# Substitutions in an antibody Fv against a Burkholderiaceae HNH endonuclease

The target is an HNH endonuclease from Burkholderiaceae, possibly just one domain of it.

Target sequence: MHETPNPLHARIARQIAEREAALSPLRACALATESTSARSRILLTVALLDQELAGWKIVAARIEQAAMLEPRTHRAIRMPVLR

Starting Fv, numbered sequentially along each chain: VH: QVQLVQSGSELKKPGASVRISCKASGYTSTRTLMNWVRQAPGQGLEWMGWINVQFGTPTYAQAFTGRFVFSLDTSVNTAYLQINSLEAGDTAVYYCARLARKSGGKLDYWGQGTLVTVSS VL: QSALTQPPSASGSPGQSVTISCTGTSSDIGGLDLVSWYQQHPGSAPKLIIYEVSKRPSGVPDRFSGSKSGNTASLTVSGLQAEDEADYYCSSMDFKTGGVFGGGTKLTVL

The two are predicted to dock like this:
Amino acid sequence: MHETPNPLHARIARQIAEREAALSPLRACALATESTSARSRILLTVALLDQELAGWKIVAARIEQAAMLEPRTHRAIRMPVLR
Amino acid sequence: QVQLVQSGSELKKPGASVRISCKASGYTSTRTLMNWVRQAPGQGLEWMGWINVQFGTPTYAQAFTGRFVFSLDTSVNTAYLQINSLEAGDTAVYYCARLARKSGGKLDYWGQGTLVTVSS
Amino acid sequence: QSALTQPPSASGSPGQSVTISCTGTSSDIGGLDLVSWYQQHPGSAPKLIIYEVSKRPSGVPDRFSGSKSGNTASLTVSGLQAEDEADYYCSSMDFKTGGVFGGGTKLTVL
């Protein structure tokens, strides 16, 4: 009896991990770079990856929200409960 | 090669809404930010914000948080600017402009502009 | 928000050189090489003429040049021609904080 991971979750997690792994050395490289023009090109790449990382995190959060809303779809009728 | 074609001019009354479209054609990457820029008559360029084409997530300049809504329809390569509760001060030309991947902060392609006139 | 300051007008005679300034701060102009310049003729959309301080897109003549010193970027138009009469805007844009334009400079060719 196997449960395969949701391929969508795995793909999203990979996108996040790849960008997090790339950002740390690029930020360190920018700090060590004296040329303003070279540093600017590195910082543009950092900014692009930061935007993509934020976007993938939003996608991940939406997927988690959707999973929380769907768990009861295979159940019979559920009666309202006053709390 | 890359073209941004905007919808035609609009004449609206205060309180109405308008939606401007910006259709991209040619080879385009989803790793781009579609910017919106306003130019009131006789005035300079004013950055309104952008929408991330890959994720559909908008970012608004502070002055444009409210009545202004950016959206996408990726099935037709089109970005939208909606302006709700139009005011006379919204009379302007509205441009879409692309900030591409590997851009040095440059807007290399611009739509032709859409004039919105708000008049009672 | 910081704004980029440009002179409201500039002028020159055909064949001469004109320089338009764009002054910001260390956070937009001084510390990064991300300045762009746009040309706008009346009734037309802006057109990119300089990016990353001094780079020209394909098709832009080399008589347009850009530079910066400290917190001031400069656009120089040499060999001035009648079609150079337009409005010119500097810009600083990044993926994190968004963009800003200068107030624009009307260049008149005398």
């Amino acid at each position: 009896m196997h449960e395969t991971p949701n391929p969508l979750h795995a793909r999203i997690a990979r996108q996040i991990a790849e960008r997090e792994a790339a950002l740390s050395p690029l930020r360190a490289c920018a700090l060590a770079t004296e040329s303003t023009s070279a540093r600017s090109r590195i910082l543009l790449t950092v900014a692009l990856l930061d935007q993509e990382l934020a976007g993938w995190k939003i996608v991940a959060a939406r997927i988690e929200q959707a999973a929380m809303l769907e768990p009861r779809t295979h159940r019979a009728i559920r009666m309202p409960v006053l709390r | 090669q890359v073209q941004l074609v905007q919808s035609g001019s609009e004449l609206k009354k205060p309180g109405a809404s308008v939606r401007i479209s910006c259709k991209a054609s040619g080879y385009t990457s989803t790793r781009t930010l579609m910017n919106w820029v306003r130019q009131a008559p006789g005035q300079g360029l004013e950055w309104m914000g952008w929408i991330n084409v890959q994720f559909g997530t908008p970012t608004y300049a502070q002055a444009f948080t409210g009545r202004f809504v950016f959206s996408l329809d990726t099935s037709v390569n089109t970005a939208y600017l909606q302006i709700n509760s139009l005011e006379a001060g919204d009379t302007a030309v509205y441009y879409c402009a692309r900030l591409a991947r590997k851009s040095g902060g440059k807007l290399d392609y611009w739509g032709q502009g859409t004039l919105v006139t708000v008049s009672s | 928000q910081s704004a980029l300051t440009q002179p409201p007008s500039a002028s020159g005679s055909p064949g001469q050189s004109v320089t338009i300034s764009c002054t910001g701060t260390s956070s937009d102009i001084g510390g990064l090489d991300l300045v762009s310049w746009y040309q706008q003729h009346p009734g037309s959309a802006p057109k990119l003429i300089i990016y990353e301080v001094s780079k020209r897109p394909s098709g832009v003549p080399d008589r347009f040049s850009g530079s910066k010193s400290g917190n001031t970027a400069s656009l120089t138009v040499s060999g001035l021609q009648a079609e150079d009469e337009a409005d010119y805007y500097c810009s600083s844009m990044d993926f994190k904080t968004g963009g800003v334009f200068g107030g624009g400079t009307k260049l008149t060719v005398l």

All structures and binding outcomes here are computed predictions, not measurements.

## 1. Heavy-chain L33N

The L33N mutant looks like an improvement in predicted binding over its parent, the starting design. In CDR-H1, the leucine rests against target Q51, whereas the asparagine forms a hydrogen bond with it. Glutamine ends in a polar amide, so another amide is probably a better partner than a hydrocarbon. This mutant becomes the parent.

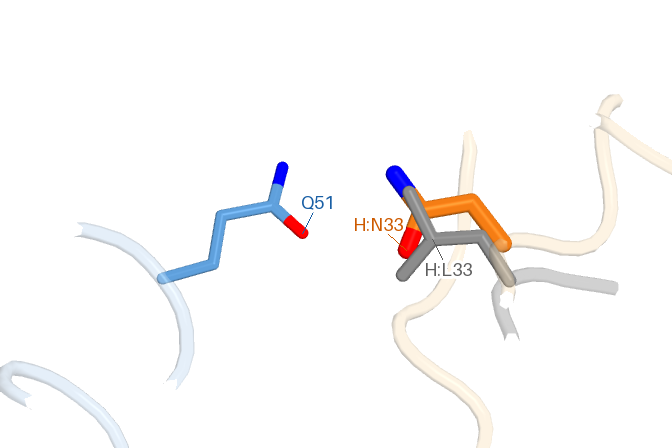
Heavy-chain L33N beside target Q51, with the old side chain gray, the new one orange and the target's residues blue. Here and below, any dashes link polar atoms that lie close in one sampled model; the text goes by what most predictions agree on, which may be fewer bonds.

## 2. Light-chain D33L

The predicted effect of D33L on binding is strongly negative. In the parent, this CDR-L1 aspartate lies against target T36 and S37, hydrogen-bonds to the S37 backbone, and uses its own backbone to bond to target S40. The mutant cannot be placed reliably on the target, so its contacts are unknown. Leucine has a similar shape but no side-chain hydrogen-bond acceptor, which suggests that the carboxylate anchors the loop. D33 stays.

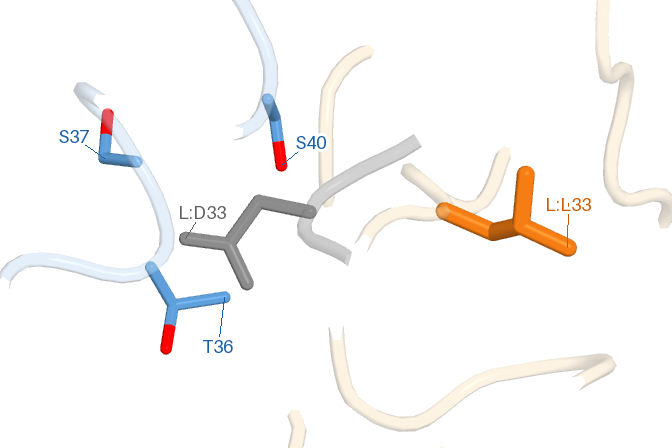
Light-chain D33L, laid onto the parent's pose, with target T36, S37 and S40.

## 3. Light-chain L32T

The L32T mutant is predicted to bind the target far less tightly than the parent. This CDR-L1 leucine only grazes target T36, S40 and L43, yet with threonine no dependable binding arrangement emerges. Such light contacts do not explain so large a loss. A small, polar, β-branched residue may disturb the loop next to light-chain D33. The substitution is dropped.

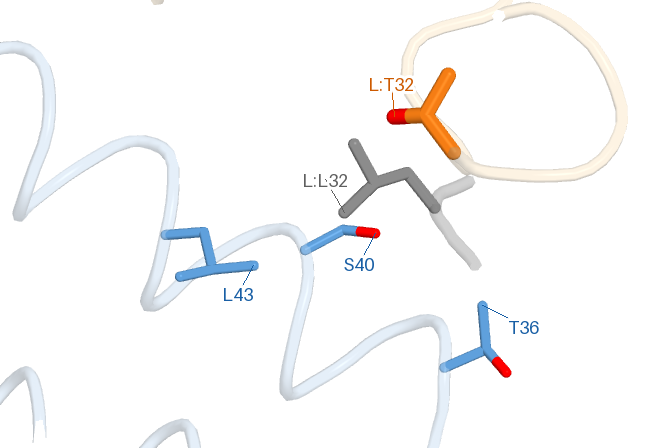
Light-chain L32T with target T36, S40 and L43.

## 4. Light-chain G31P

Predicted affinity after G31P stands far below that of the parent. The backbone of this CDR-L1 glycine hydrogen-bonds to target R39, while the proline mutant's position on the target is uncertain. Glycine allows backbone angles that proline's ring forbids, so the loop may no longer reach the shape that makes this bond. G31 is retained.

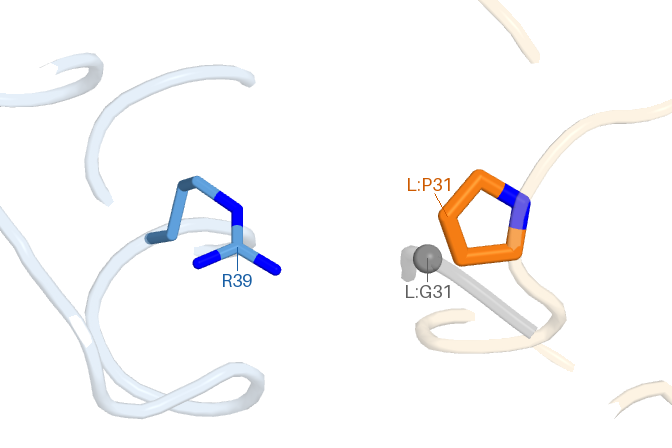
Light-chain G31P, laid onto the parent's pose, with target R39.

## 5. Heavy-chain G104L

With G104L, the Fv is expected to bind the target less readily. The CDR-H3 glycine only brushes target L44, whereas leucine packs against L44 and A47. Light-chain D33 gains a hydrogen bond to target T36, but light-chain L34 loses its packing against target L44. The new side chain may therefore displace an existing hydrophobic contact as it makes its own. The parent is unchanged.

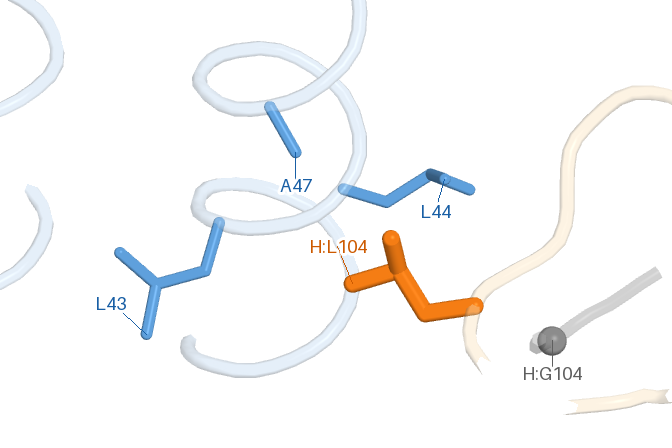
Heavy-chain G104L, with the parent laid onto the new pose, beside target L43, L44 and A47.

## 6. Heavy-chain N52F

In the model, the N52F mutant looks like a step forward. The CDR-H2 asparagine hydrogen-bonds to target Q51, and phenylalanine trades that bond for packing across target L48, Q51 and E52. A broad ring can cover both the leucine and the aliphatic stems of the polar residues, which probably outweighs the lost bond. The new parent carries heavy-chain L33N/N52F.

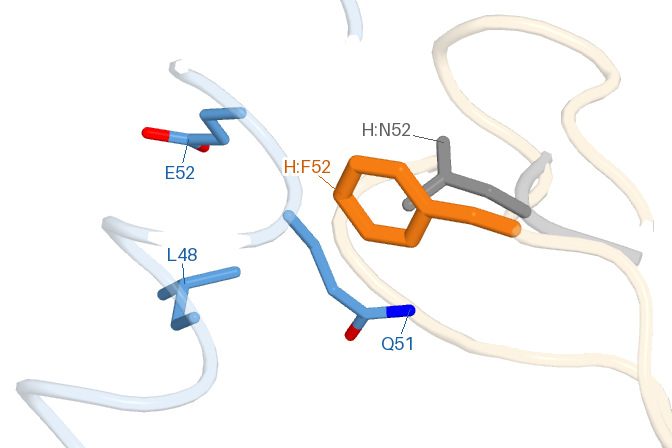
Heavy-chain N52F with target L48, Q51 and E52.

## 7. Heavy-chain A100Y

The computed effect of A100Y on binding is negative. Neither alanine nor tyrosine makes a consistent target contact from this CDR-H3 position. Elsewhere, heavy-chain R101 gains a hydrogen bond to the backbone of target A47, and light-chain K55 is no longer close to the like-charged target R41. Both changes would seem helpful, so the contacts do not account for the loss. A100 stays.

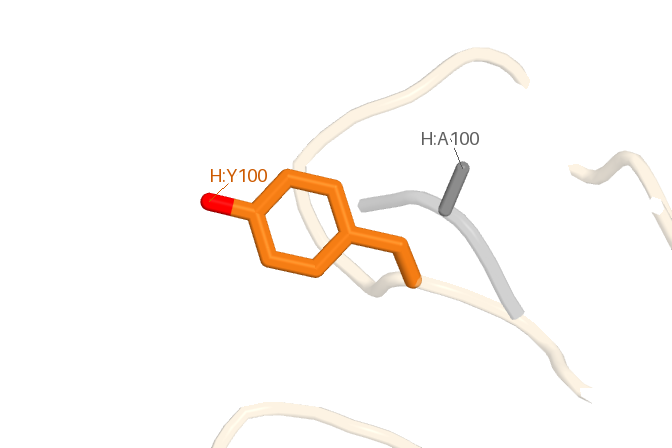
Heavy-chain A100Y, with no target residue close enough to be drawn.

## 8. Heavy-chain F52A

The F52A mutant is modelled to bind less tightly than the parent. Phenylalanine spans target L48, Q51 and E52, but alanine reaches only Q51. This supports the inference that the earlier gain here comes from the ring's coverage, and not simply from removing asparagine. F52 is kept.

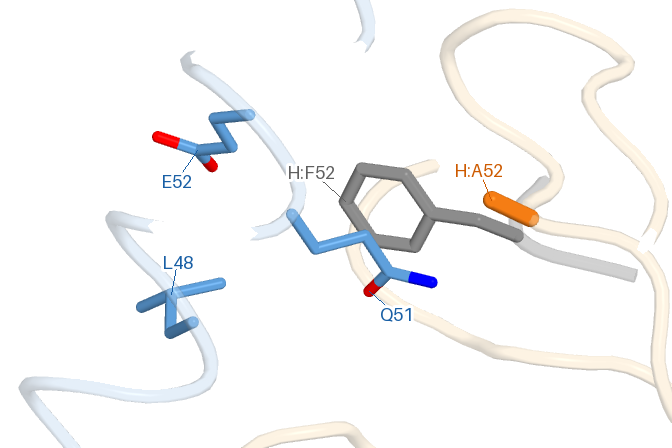
Heavy-chain F52A with target L48, Q51 and E52.

## 9. Light-chain L32F

Predicted affinity after L32F stands about level with that of the parent. Leucine's glancing contacts with target T36, S40 and L43 give way to firmer packing on L43, without a net benefit. Taken with the threonine mutant, this suggests that the position needs a sizeable hydrophobic residue and is flexible about its shape. The parent keeps L32.

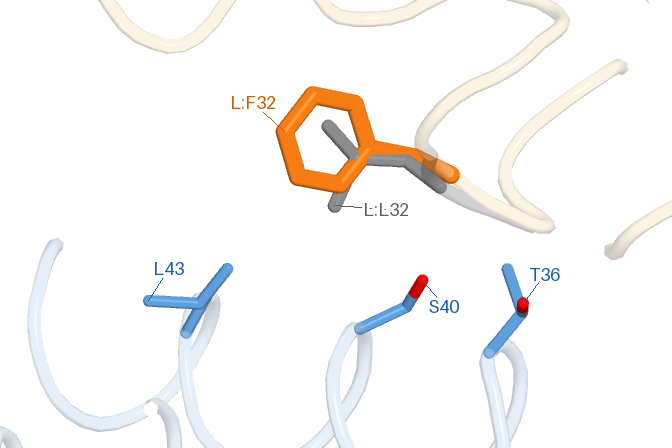
Light-chain L32F with target T36, S40 and L43.

## 10. Light-chain D33R

Carrying D33R, the Fv is predicted to bind the target less readily. The aspartate's contacts with target T36, S37 and S40 disappear, and arginine finds no stable partner. Light-chain L32 takes over the backbone bond to target S40 and packs on L43, while light-chain F95 gains contact with target L48. However, heavy-chain R31 leaves target L48, and light-chain G31 loses its bond to target R39.

Like leucine, arginine lacks the side-chain acceptor that appears to secure this loop. Its charge may also be unwelcome near target R39 and R41. D33 stays.

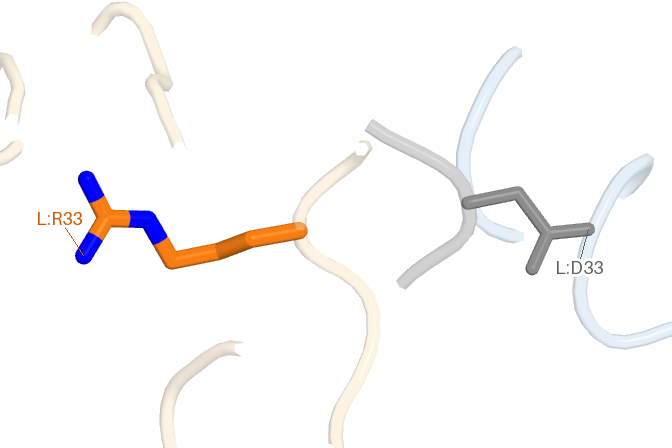
Light-chain D33R, with the parent laid onto the new pose and no target residue close enough to be drawn.

## 11. Heavy-chain F52L

The F52L mutant looks like a large step backward in predicted binding. Leucine keeps the contact with target Q51 but loses L48 and E52, and new packing by heavy-chain W50 on target Q51 does not compensate. Hydrophobicity alone seems insufficient without the ring's reach. The contacts do not explain why leucine suffers a larger setback than alanine. F52 remains in the parent.

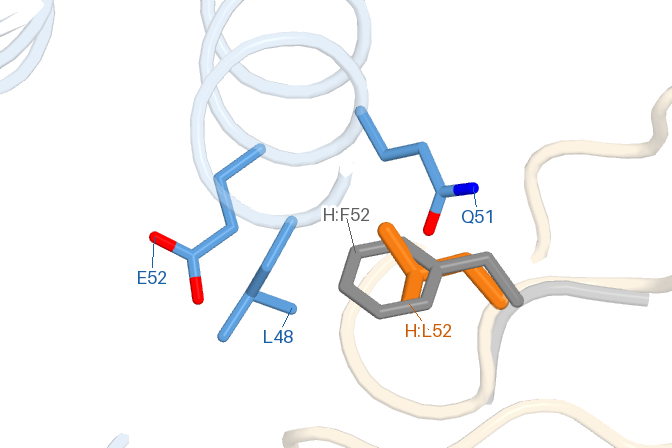
Heavy-chain F52L with target L48, Q51 and E52.

## 12. Heavy-chain G104V

The modelled effect of G104V on binding is roughly neutral. Valine packs against target L44, which glycine only skims, and light-chain D33 gains a hydrogen bond to target T36. Unlike the leucine mutant, this one does not cost light-chain L34 its contact with target L44. The shorter side chain may be easier to accommodate, but it brings no advantage, and G104 stays.

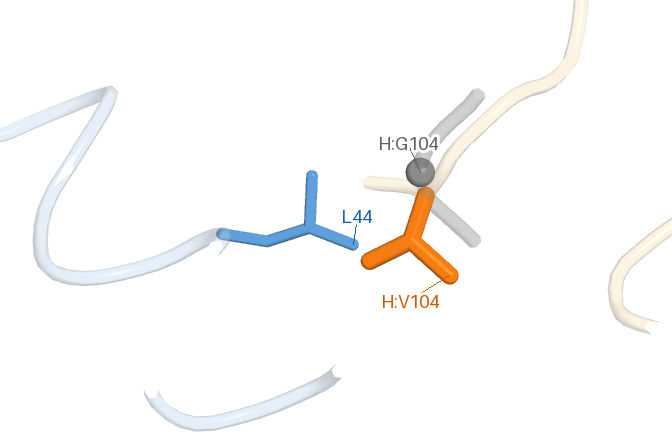
Heavy-chain G104V with target L44.

## 13. Heavy-chain Q54W

The Q54W mutant is predicted to bind about as tightly as the parent. The CDR-H2 glutamine lies against target E52. Tryptophan keeps that contact and extends to target P80 and L82, while light-chain D33 gains a hydrogen bond to target T36. The added packing is near the end of the target sequence, which may be too mobile to offer much support. The substitution is not carried forward.

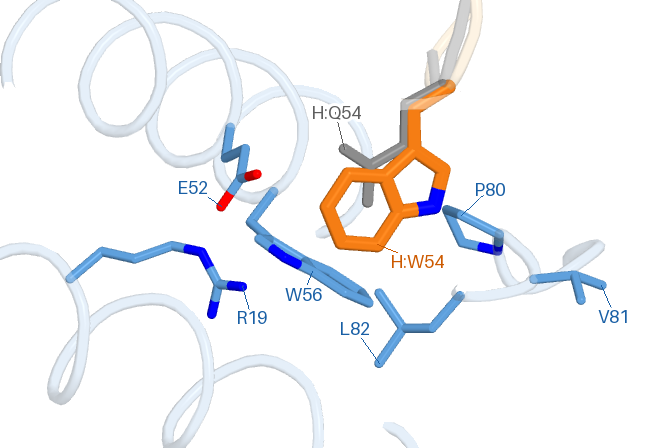
Heavy-chain Q54W with target R19, E52, W56, P80, V81 and L82.

## 14. Heavy-chain R101L

Computed affinity after R101L stands above that of the parent. The CDR-H3 arginine has no persistent target contact, whereas leucine packs against target A47 and L48. Covering this nonpolar patch with a nonpolar side chain is the likely source of the gain. Heavy-chain R31 also ceases to sit near the like-charged target R19, which may help, although heavy-chain F55 loses contact with target P80. The parent now carries heavy-chain L33N/N52F/R101L.

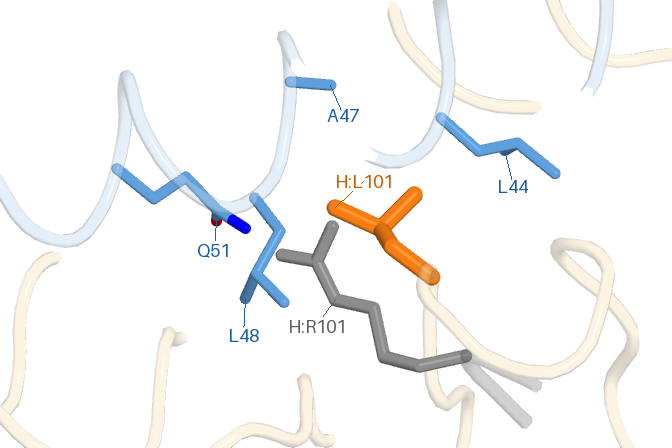
Heavy-chain R101L with target L44, A47, L48 and Q51.

## 15. Heavy-chain F52L

With F52L in this newer parent, the Fv is expected to bind the target far less readily. Packing across target L48, Q51 and E52 again shrinks to Q51 alone, and heavy-chain R31 is once more close to target R19. Heavy-chain L101 evidently cannot make up for the missing ring. F52 is retained.

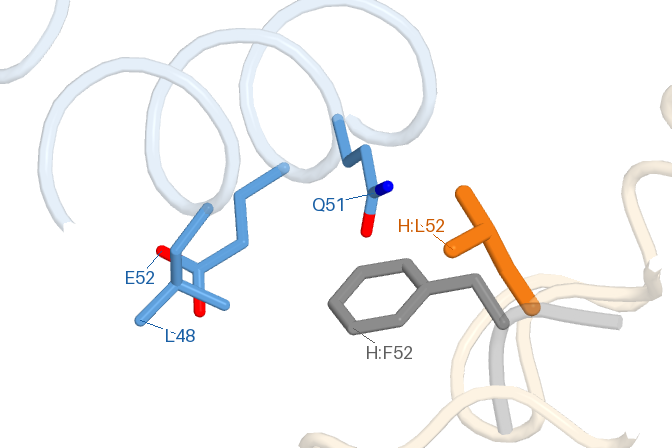
Heavy-chain F52L with target L48, Q51 and E52.

## The final design

The best design carries heavy-chain L33N/N52F/R101L and an unchanged light chain. It is predicted to bind far better than the starting Fv, and its interface is modelled with confidence.

Final sequence: VH: QVQLVQSGSELKKPGASVRISCKASGYTSTRTNMNWVRQAPGQGLEWMGWIFVQFGTPTYAQAFTGRFVFSLDTSVNTAYLQINSLEAGDTAVYYCARLALKSGGKLDYWGQGTLVTVSS VL: QSALTQPPSASGSPGQSVTISCTGTSSDIGGLDLVSWYQQHPGSAPKLIIYEVSKRPSGVPDRFSGSKSGNTASLTVSGLQAEDEADYYCSSMDFKTGGVFGGGTKLTVL

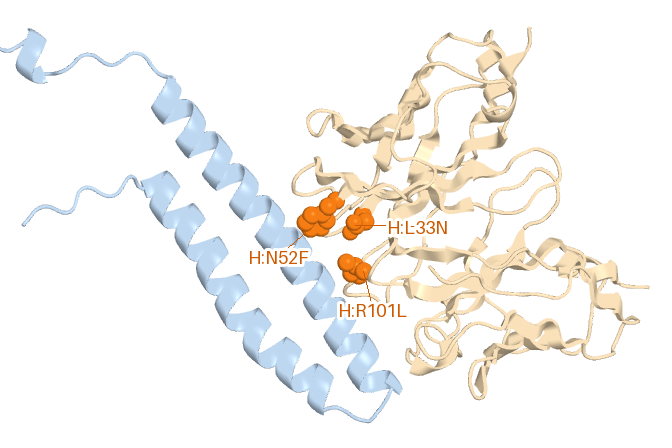
The whole final complex, with the target pale blue, the Fv pale orange and the side chains that differ from the start as orange spheres.

## What the predictions favor for this target

The modelled interface follows a helical surface from target T36 to V59. At its center, the predictions favor an amide at heavy-chain 33 for target Q51, an aromatic ring at heavy-chain 52 across target L48, Q51 and E52, and a hydrophobic side chain at heavy-chain 101 on target A47 and L48.

At the T36 end, they favor leaving CDR-L1 intact: a flexible glycine at light-chain 31 for target R39, leucine or phenylalanine at 32, and aspartate at 33 against target T36, S37 and S40.

Other contacts are present in the final model but untested by substitution. Heavy-chain R31 forms a salt bridge with target E52, heavy-chain K102 lies against target L48, and heavy-chain F55 covers target E52, G55, W56 and V59. Light-chain L34 packs on target S40 and L44, and light-chain F95 on target L43, L44 and A47.

The predictions disfavor proline, threonine, and leucine or arginine at light-chain 31, 32 and 33, respectively. They also argue against giving up the ring at heavy-chain 52, or placing tyrosine at heavy-chain 100 or leucine at heavy-chain 104. Extra contact alone is not enough: valine at heavy-chain 104 and tryptophan at heavy-chain 54 both touch more of the target with no predicted gain.